# Side-chain substitutions in a minibinder against a TetR family regulator

A tryptophan, set among helical leucines and an isoleucine, marks the binding site on this target, a TetR family transcriptional regulator from Actinomycetes. All structures and binding effects described here were computed, and none was measured.

Target sequence: MPARSMDPRTRRSRAALETALRELIAERDLSQISVSDITKRASVNRSTFYEHYTDVHDLAAAACTAVFDELVAASPTVVPPLNAEGSPTVELLPELFAHVAAHAPLYRALLGDEGSARVINHLLHRMTVAAYVRRVPAEETGTPVRPLPAPAPTDADPAKERAEDPADVPHDPAAAFVAGAVLGTVVDWLRRDCPGTPETMAAALWPLLIGTARAAGWGTEGPGAPPTAE

Starting minibinder, 82 residues: SERRRRLERRIEEAFREFRRSVERHRRRLEARVRAVLAAGGGEEAAQKIIVLFYIYNTLVILKALVLLEKLKQIFKDYAEEQ

A model of the two together, with the target as the first chain:
Amino acid sequence: MPARSMDPRTRRSRAALETALRELIAERDLSQISVSDITKRASVNRSTFYEHYTDVHDLAAAACTAVFDELVAASPTVVPPLNAEGSPTVELLPELFAHVAAHAPLYRALLGDEGSARVINHLLHRMTVAAYVRRVPAEETGTPVRPLPAPAPTDADPAKERAEDPADVPHDPAAAFVAGAVLGTVVDWLRRDCPGTPETMAAALWPLLIGTARAAGWGTEGPGAPPTAE
Amino acid sequence: SERRRRLERRIEEAFREFRRSVERHRRRLEARVRAVLAAGGGEEAAQKIIVLFYIYNTLVILKALVLLEKLKQIFKDYAEEQ
């Protein structure tokens, strides 16, 4: 173990805890599952659990966000045939606000004063990473362009491992700004009981997002290159 | 046990519904990207595409939060069936 990377040991501990939780949930209620139950099933110490998570619900949230992060990372843009038929054009930004409004009680609970700091911070970090994603690579088989991986920790430092996702991208103030602006817009809209329509909110926000992208020089990688997967 | 298998099936259905919903949304993103490319190229098209990817990724993040709430409800229901 000492001659090997610390990432595999930390990754293995987190995976073992998540697997143990999934197995125990199949056997009994989440409310009846203790940290001791999980750590015994995962064959790790209680101190190892608390190095990663505050409680059982935090582990469950982390497991869900881990699945989501994997899905986002594996979601390359696949361009359908040019003659594909579909529903009437649906703009994506109005859909974002429509989704928020459709689940407004949930989002008020998660993003309000009584929300979990872990959830709010994770959401902000994921939205920051999302703003760093580049356009589709030139080749058809390529994975979407990804930020460089964060440097591997030297030790099994659980606190550093917990913050690992935000360190997965280079520091980019524009990406952080966009994430904060969108989140702040959603939070304020929720506080006002979602006045107006998703379309009105999208119309207001779209030019701000485009203006930020232009000011930050997004889409100028390789001057003269077309912005296409072709 | 049978009770455990039902719980596992409900969990699997929730993840499958999430993945199916994300896949539908991804196809809409691809259609919008194609429309942008058909209307022209250059920096403006690139900026629109990057913003569209950002909106897509953000919406997937938000749907993941809804999935978490669904999972919590599934486990609560399972607890109350005993």

The binder's second helix supplied most of the interface, meeting that tryptophan, target Trp206, with Lys48, Val51, Leu52 and Ile55. Its first helix ran past target Glu91, Leu92 and Glu95. Each design was made from, and compared with, the best one so far, called the parent.

## Gly42 to Val

Changing Gly42 to Val, in the loop between the binder's helices, left the ranking about the same. Neither residue kept a lasting contact with the target, and the starting design remained the parent.

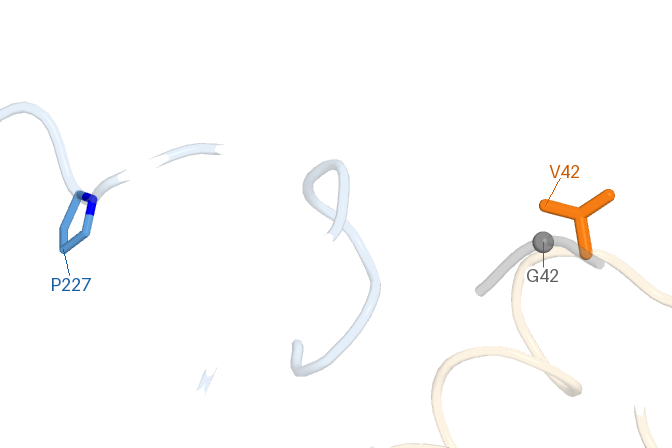
Gly42 to Val near target Pro227, with the old residue in gray, the new one in orange and the target in blue. Dashes in these pictures mark polar contacts in a single prediction; the text follows the consensus of the predictions, so the two can differ.

## Tyr54 to Leu

Tyr54 to Leu, in the second helix, had little predicted effect on binding and was not kept. Tyrosine lay against target Ala130, Ala131, Val178 and Val182, whereas leucine reached only Ala131 and Val178. A smaller hydrophobic group apparently sufficed for this nonpolar patch.

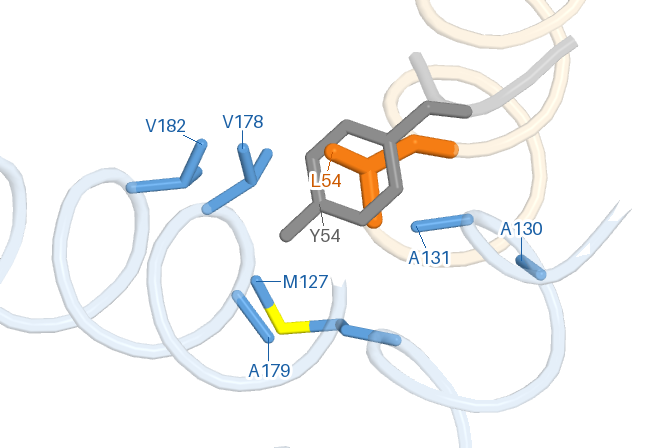
Tyr54 to Leu among target Ala130, Ala131, Val178 and Val182.

## Leu29 to Ile

The design with Leu29 to Ile, in the first helix, ranked level with the parent, which was retained. Both isomers rested on target Leu92, suggesting that this contact was indifferent to where the side chain branched.

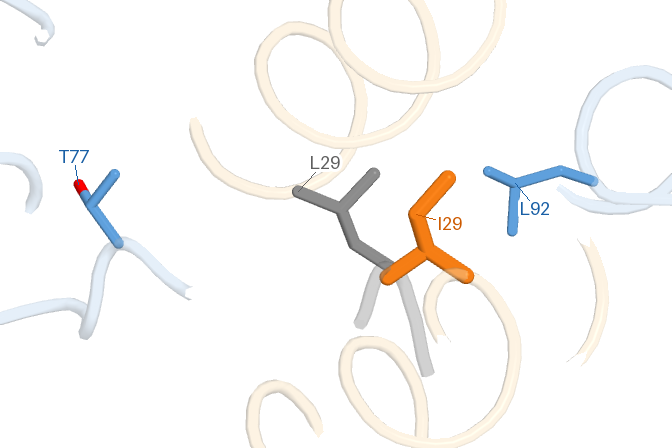
Leu29 to Ile beside target Thr77 and Leu92.

## Gln47 to Trp and Val51 to His

Together, Gln47 to Trp and Val51 to His, early in the second helix, were predicted to impair binding and were dropped. Tryptophan kept glutamine's contacts with target Ala213 and Arg214, adding Ile210 and a hydrogen bond to the Trp218 backbone. Histidine took valine's place against target Trp206, Leu209 and Ile210 and hydrogen-bonded to the Leu209 backbone. Binder Leu52 lost Trp206, while binder Leu65 gained target Phe68. Burying a polar ring among hydrophobic residues may have cost more than the new bonds returned, but neither substitution was tested alone.

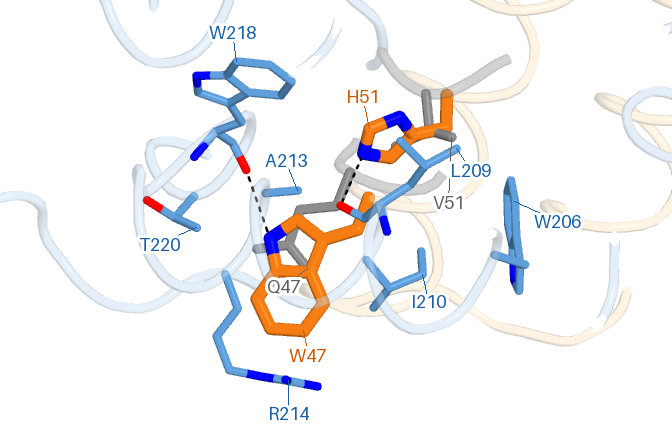
Gln47 to Trp and Val51 to His with target Trp206, Leu209, Ile210, Arg214 and Trp218.

## Ile50 to Ala

Shortening Ile50 to Ala in the second helix made no clear difference to the ranking, so the parent stood. Alanine still touched target Trp218, and binder Val51 now reached that residue too, perhaps offsetting the lost bulk.

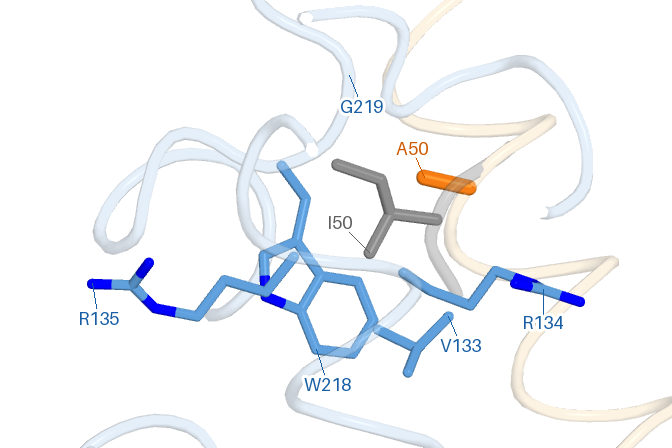
Ile50 to Ala near target Arg134, Arg135 and Trp218.

## Tyr54 to Arg and Leu68 to Tyr

A design combining Tyr54 to Arg with Leu68 to Tyr, both in the second helix, ranked lower and was set aside. Arginine gave up target Ala130 and Val182 for Ala174 and Trp218, forming a salt bridge with Asp172 and a hydrogen bond to the Ala131 backbone. Binder Tyr68 kept leucine's contact with target Cys64 and added Val67. The binder also shifted, and its Thr58 left target Leu96. A charge may have suited the largely nonpolar surroundings of position 54 poorly, although the larger residue at 68 could also have been responsible.

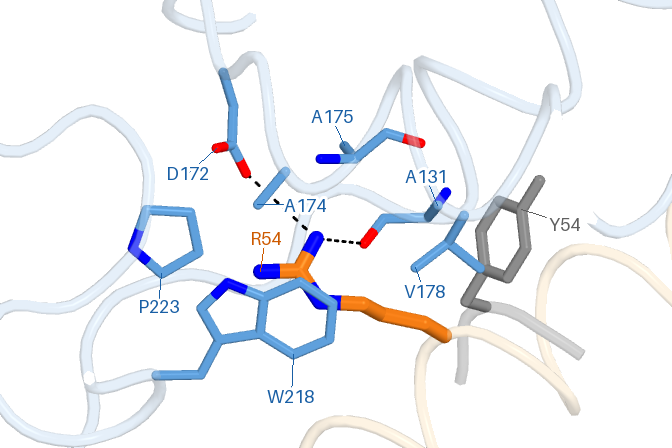
Tyr54 to Arg with target Ala131, Asp172, Ala174, Val178 and Trp218.

## Arg34 to Phe

Predicted binding held steady with Arg34 to Phe in the first helix, and the substitution was not carried forward. Arginine leaned on target Pro80, while phenylalanine met Leu82 and Ala84 in the same loop, seemingly an even exchange.

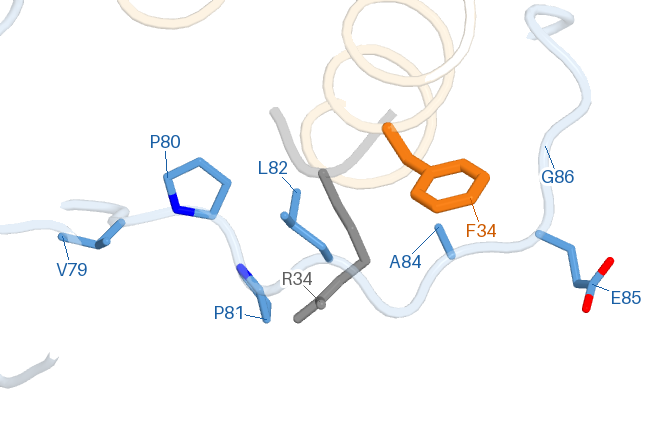
Arg34 to Phe alongside target Pro80, Leu82 and Ala84.

## Tyr54 to Ile

Tyr54 to Ile ranked about equal to the parent and did not replace it. Isoleucine retained target Ala131 and Val178, lost Ala130 and Val182, and gained Trp218. As with leucine, the result implied that neither the aromatic ring nor its hydroxyl was essential.

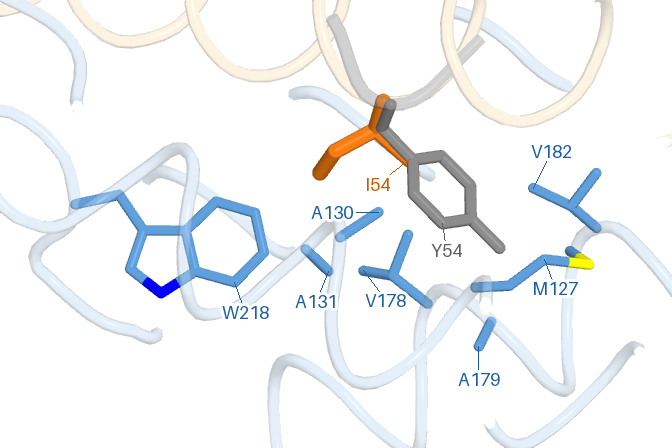
Tyr54 to Ile among target Ala131, Val178, Val182 and Trp218.

## Arg32 to Ala

Arg32 to Ala, in the first helix, was predicted to boost binding, and this design became the parent. Arginine had formed a salt bridge with target Glu91, whereas alanine had no persistent partner. Elsewhere, binder His25 gained target Glu95, binder Phe18 lost target Leu71, and binder Glu80 approached the like-charged target Asp29. These contacts did not explain the gain. Alanine's preference for helices may have helped, and exposed salt bridges often contribute little.

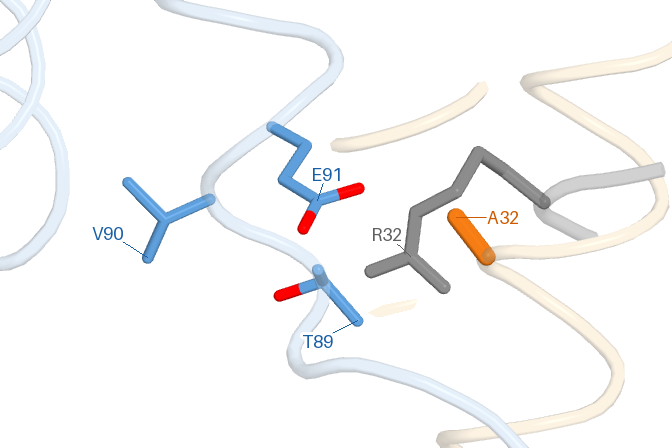
Arg32 to Ala opposite target Thr89, Val90 and Glu91.

## Glu43 to Thr

With Glu43 to Thr, at the start of the second helix, the ranking scarcely moved and the parent was kept. Glutamate had rested against target Thr220, while threonine only grazed Trp218, Gly219, Thr220 and Pro226. The original contact was probably of minor value.

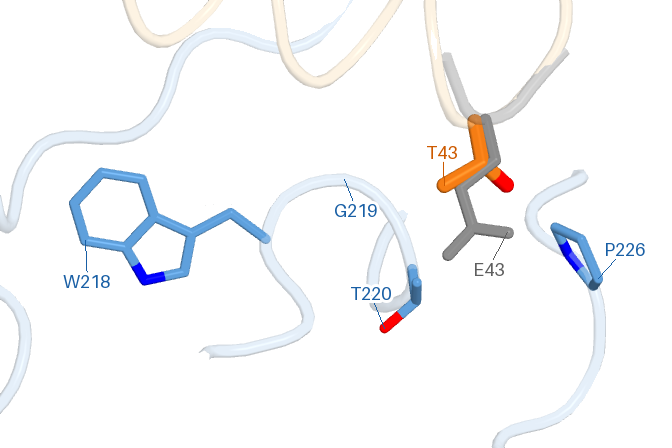
Glu43 to Thr near target Trp218, Gly219, Thr220 and Pro226.

## Val66 to Gln

Val66 to Gln, farther along the second helix, was predicted neither to improve nor to impair binding and was not adopted. Valine touched target His103, Leu106 and Tyr107. Glutamine lost Tyr107 but kept the others and hydrogen-bonded to His103, so a polar gain may have balanced a loss of packing.

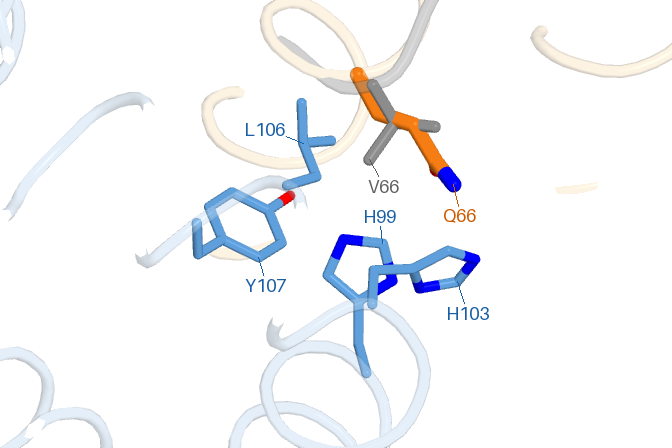
Val66 to Gln with target His99, His103, Leu106 and Tyr107.

## His25 to Ser

The design carrying His25 to Ser in the first helix ranked higher and became the parent, with Ala32 retained. Histidine had both pressed against target Glu95 and hydrogen-bonded to it, and serine preserved only the hydrogen bond. Binder Lys63 meanwhile gained a salt bridge to Glu95 and a contact with target His99. The smaller residue may have left room for lysine to reach the carboxylate.

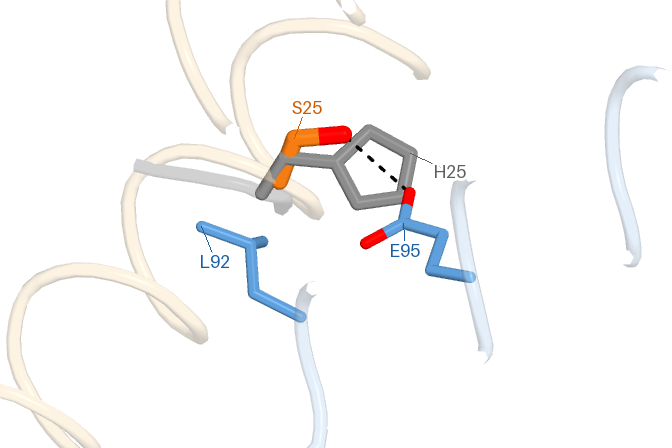
His25 to Ser beside target Leu92 and Glu95.

## Arg28 to Ile and Asn57 to Asp

Arg28 to Ile in the first helix and Asn57 to Asp in the second were jointly predicted to improve binding, and both were carried forward. Isoleucine traded arginine's salt bridge with target Glu95 for nonpolar contacts with Val90 and Leu92, while still touching Glu95. Asparagine had merely brushed target Ala130, but aspartate settled against Ala130, Arg134 and Leu148 and formed a salt bridge with Arg134. Binder Phe53 and Tyr54 also gained target Arg134 and Met127, respectively, though some contacts elsewhere lapsed. Both the added packing and the new charge pair were plausible causes, and no design separated them.

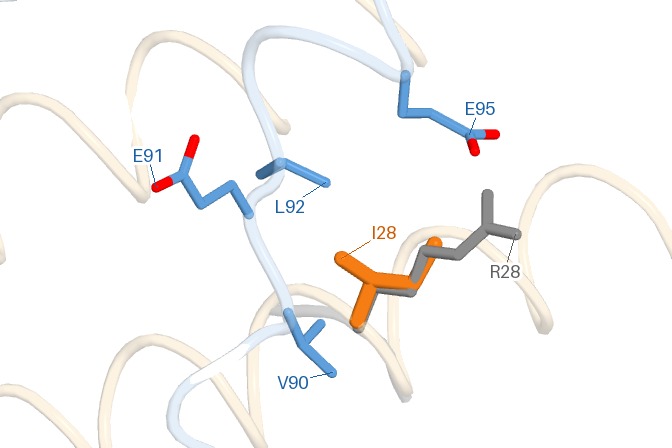
Arg28 to Ile with target Val90, Glu91, Leu92 and Glu95.

## Glu30 to Arg and Leu67 to Asp

Pairing Glu30 to Arg in the first helix with Leu67 to Asp in the second was predicted to diminish binding greatly, so both were discarded. Glutamate had touched target Pro80, but arginine found no stable partner. Leucine had lain on target Leu71, whereas aspartate sat against Val67. The binder moved on the target, and its Ile28 and Leu29 both lost target Leu92. A carboxylate facing a hydrophobic surface could have driven this rearrangement, although the charge reversal at position 30 could not be excluded.

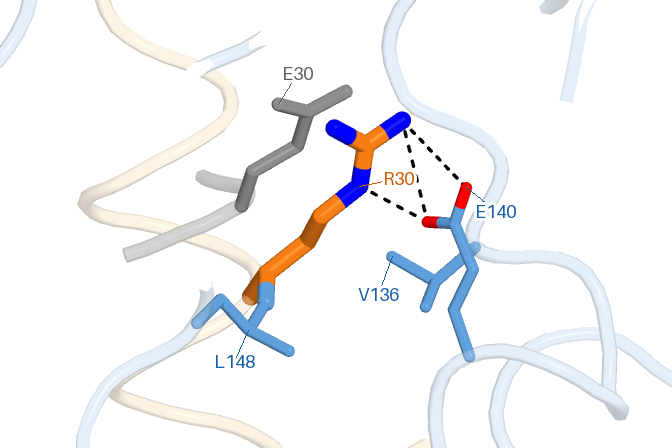
Glu30 to Arg, with the parent superimposed on the new pose, near target Val136, Glu140 and Leu148.

## Leu62 to Phe

Enlarging Leu62 to Phe, midway along the second helix, gave a similar rank, and leucine stayed. Both residues touched target Tyr107 and Leu123 and made a backbone hydrogen bond to Tyr107. The ring left target His99 and reached Leu96, Val100, Met127 and Val186, but binder Ile55 and Leu59 lost Leu96 and His99, respectively. Its wider reach may have come at its neighbors' expense.

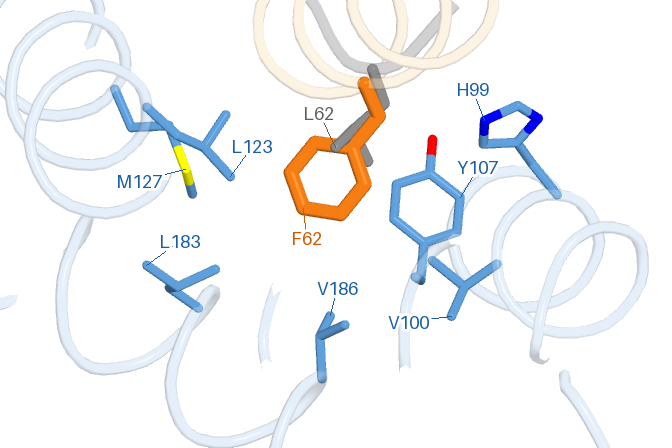
Leu62 to Phe among target His99, Val100, Tyr107, Leu123, Met127 and Val186.

## The resulting design

The best design combined His25 to Ser, Arg28 to Ile, Arg32 to Ala and Asn57 to Asp. It ranked far higher than the start, and its interface was predicted with confidence.

Final sequence: SERRRRLERRIEEAFREFRRSVERSRRILEAAVRAVLAAGGGEEAAQKIIVLFYIYDTLVILKALVLLEKLKQIFKDYAEEQ

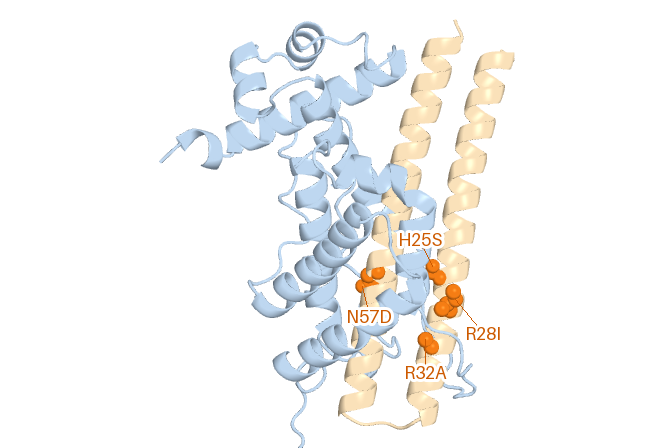
The whole final complex, with the target in pale blue, the binder in pale orange and side chains that differ from the start as orange spheres.

## What the target favored

The predictions favored a helix with a long hydrophobic face. Binder Val51, Leu52 and Ile55 covered target Trp206, while Leu59, Ile61 and Leu62 continued across target Leu96, Phe68 and Tyr107. Position 54 accepted Tyr, Leu or Ile, and position 62 accepted Leu or Phe. The substitutions tried at 29, 34, 42, 43, 50 and 66 made little difference.

Beside that face, the predictions favored a small hydrogen-bonding residue at binder position 25, opposite target Glu95, and alanine at 32. They also favored, as a pair, a branched hydrophobic residue at 28 against target Val90 and Leu92 and an acidic one at 57 against target Arg134.

Every lower-ranked design put a polar or charged group at a binder position facing hydrophobic target residues: histidine at 51, arginine at 54 or aspartate at 67. Each came with a second substitution, so the cause remained an inference, but the predictions favored keeping those positions hydrophobic, even where a polar replacement offered a new hydrogen bond or salt bridge.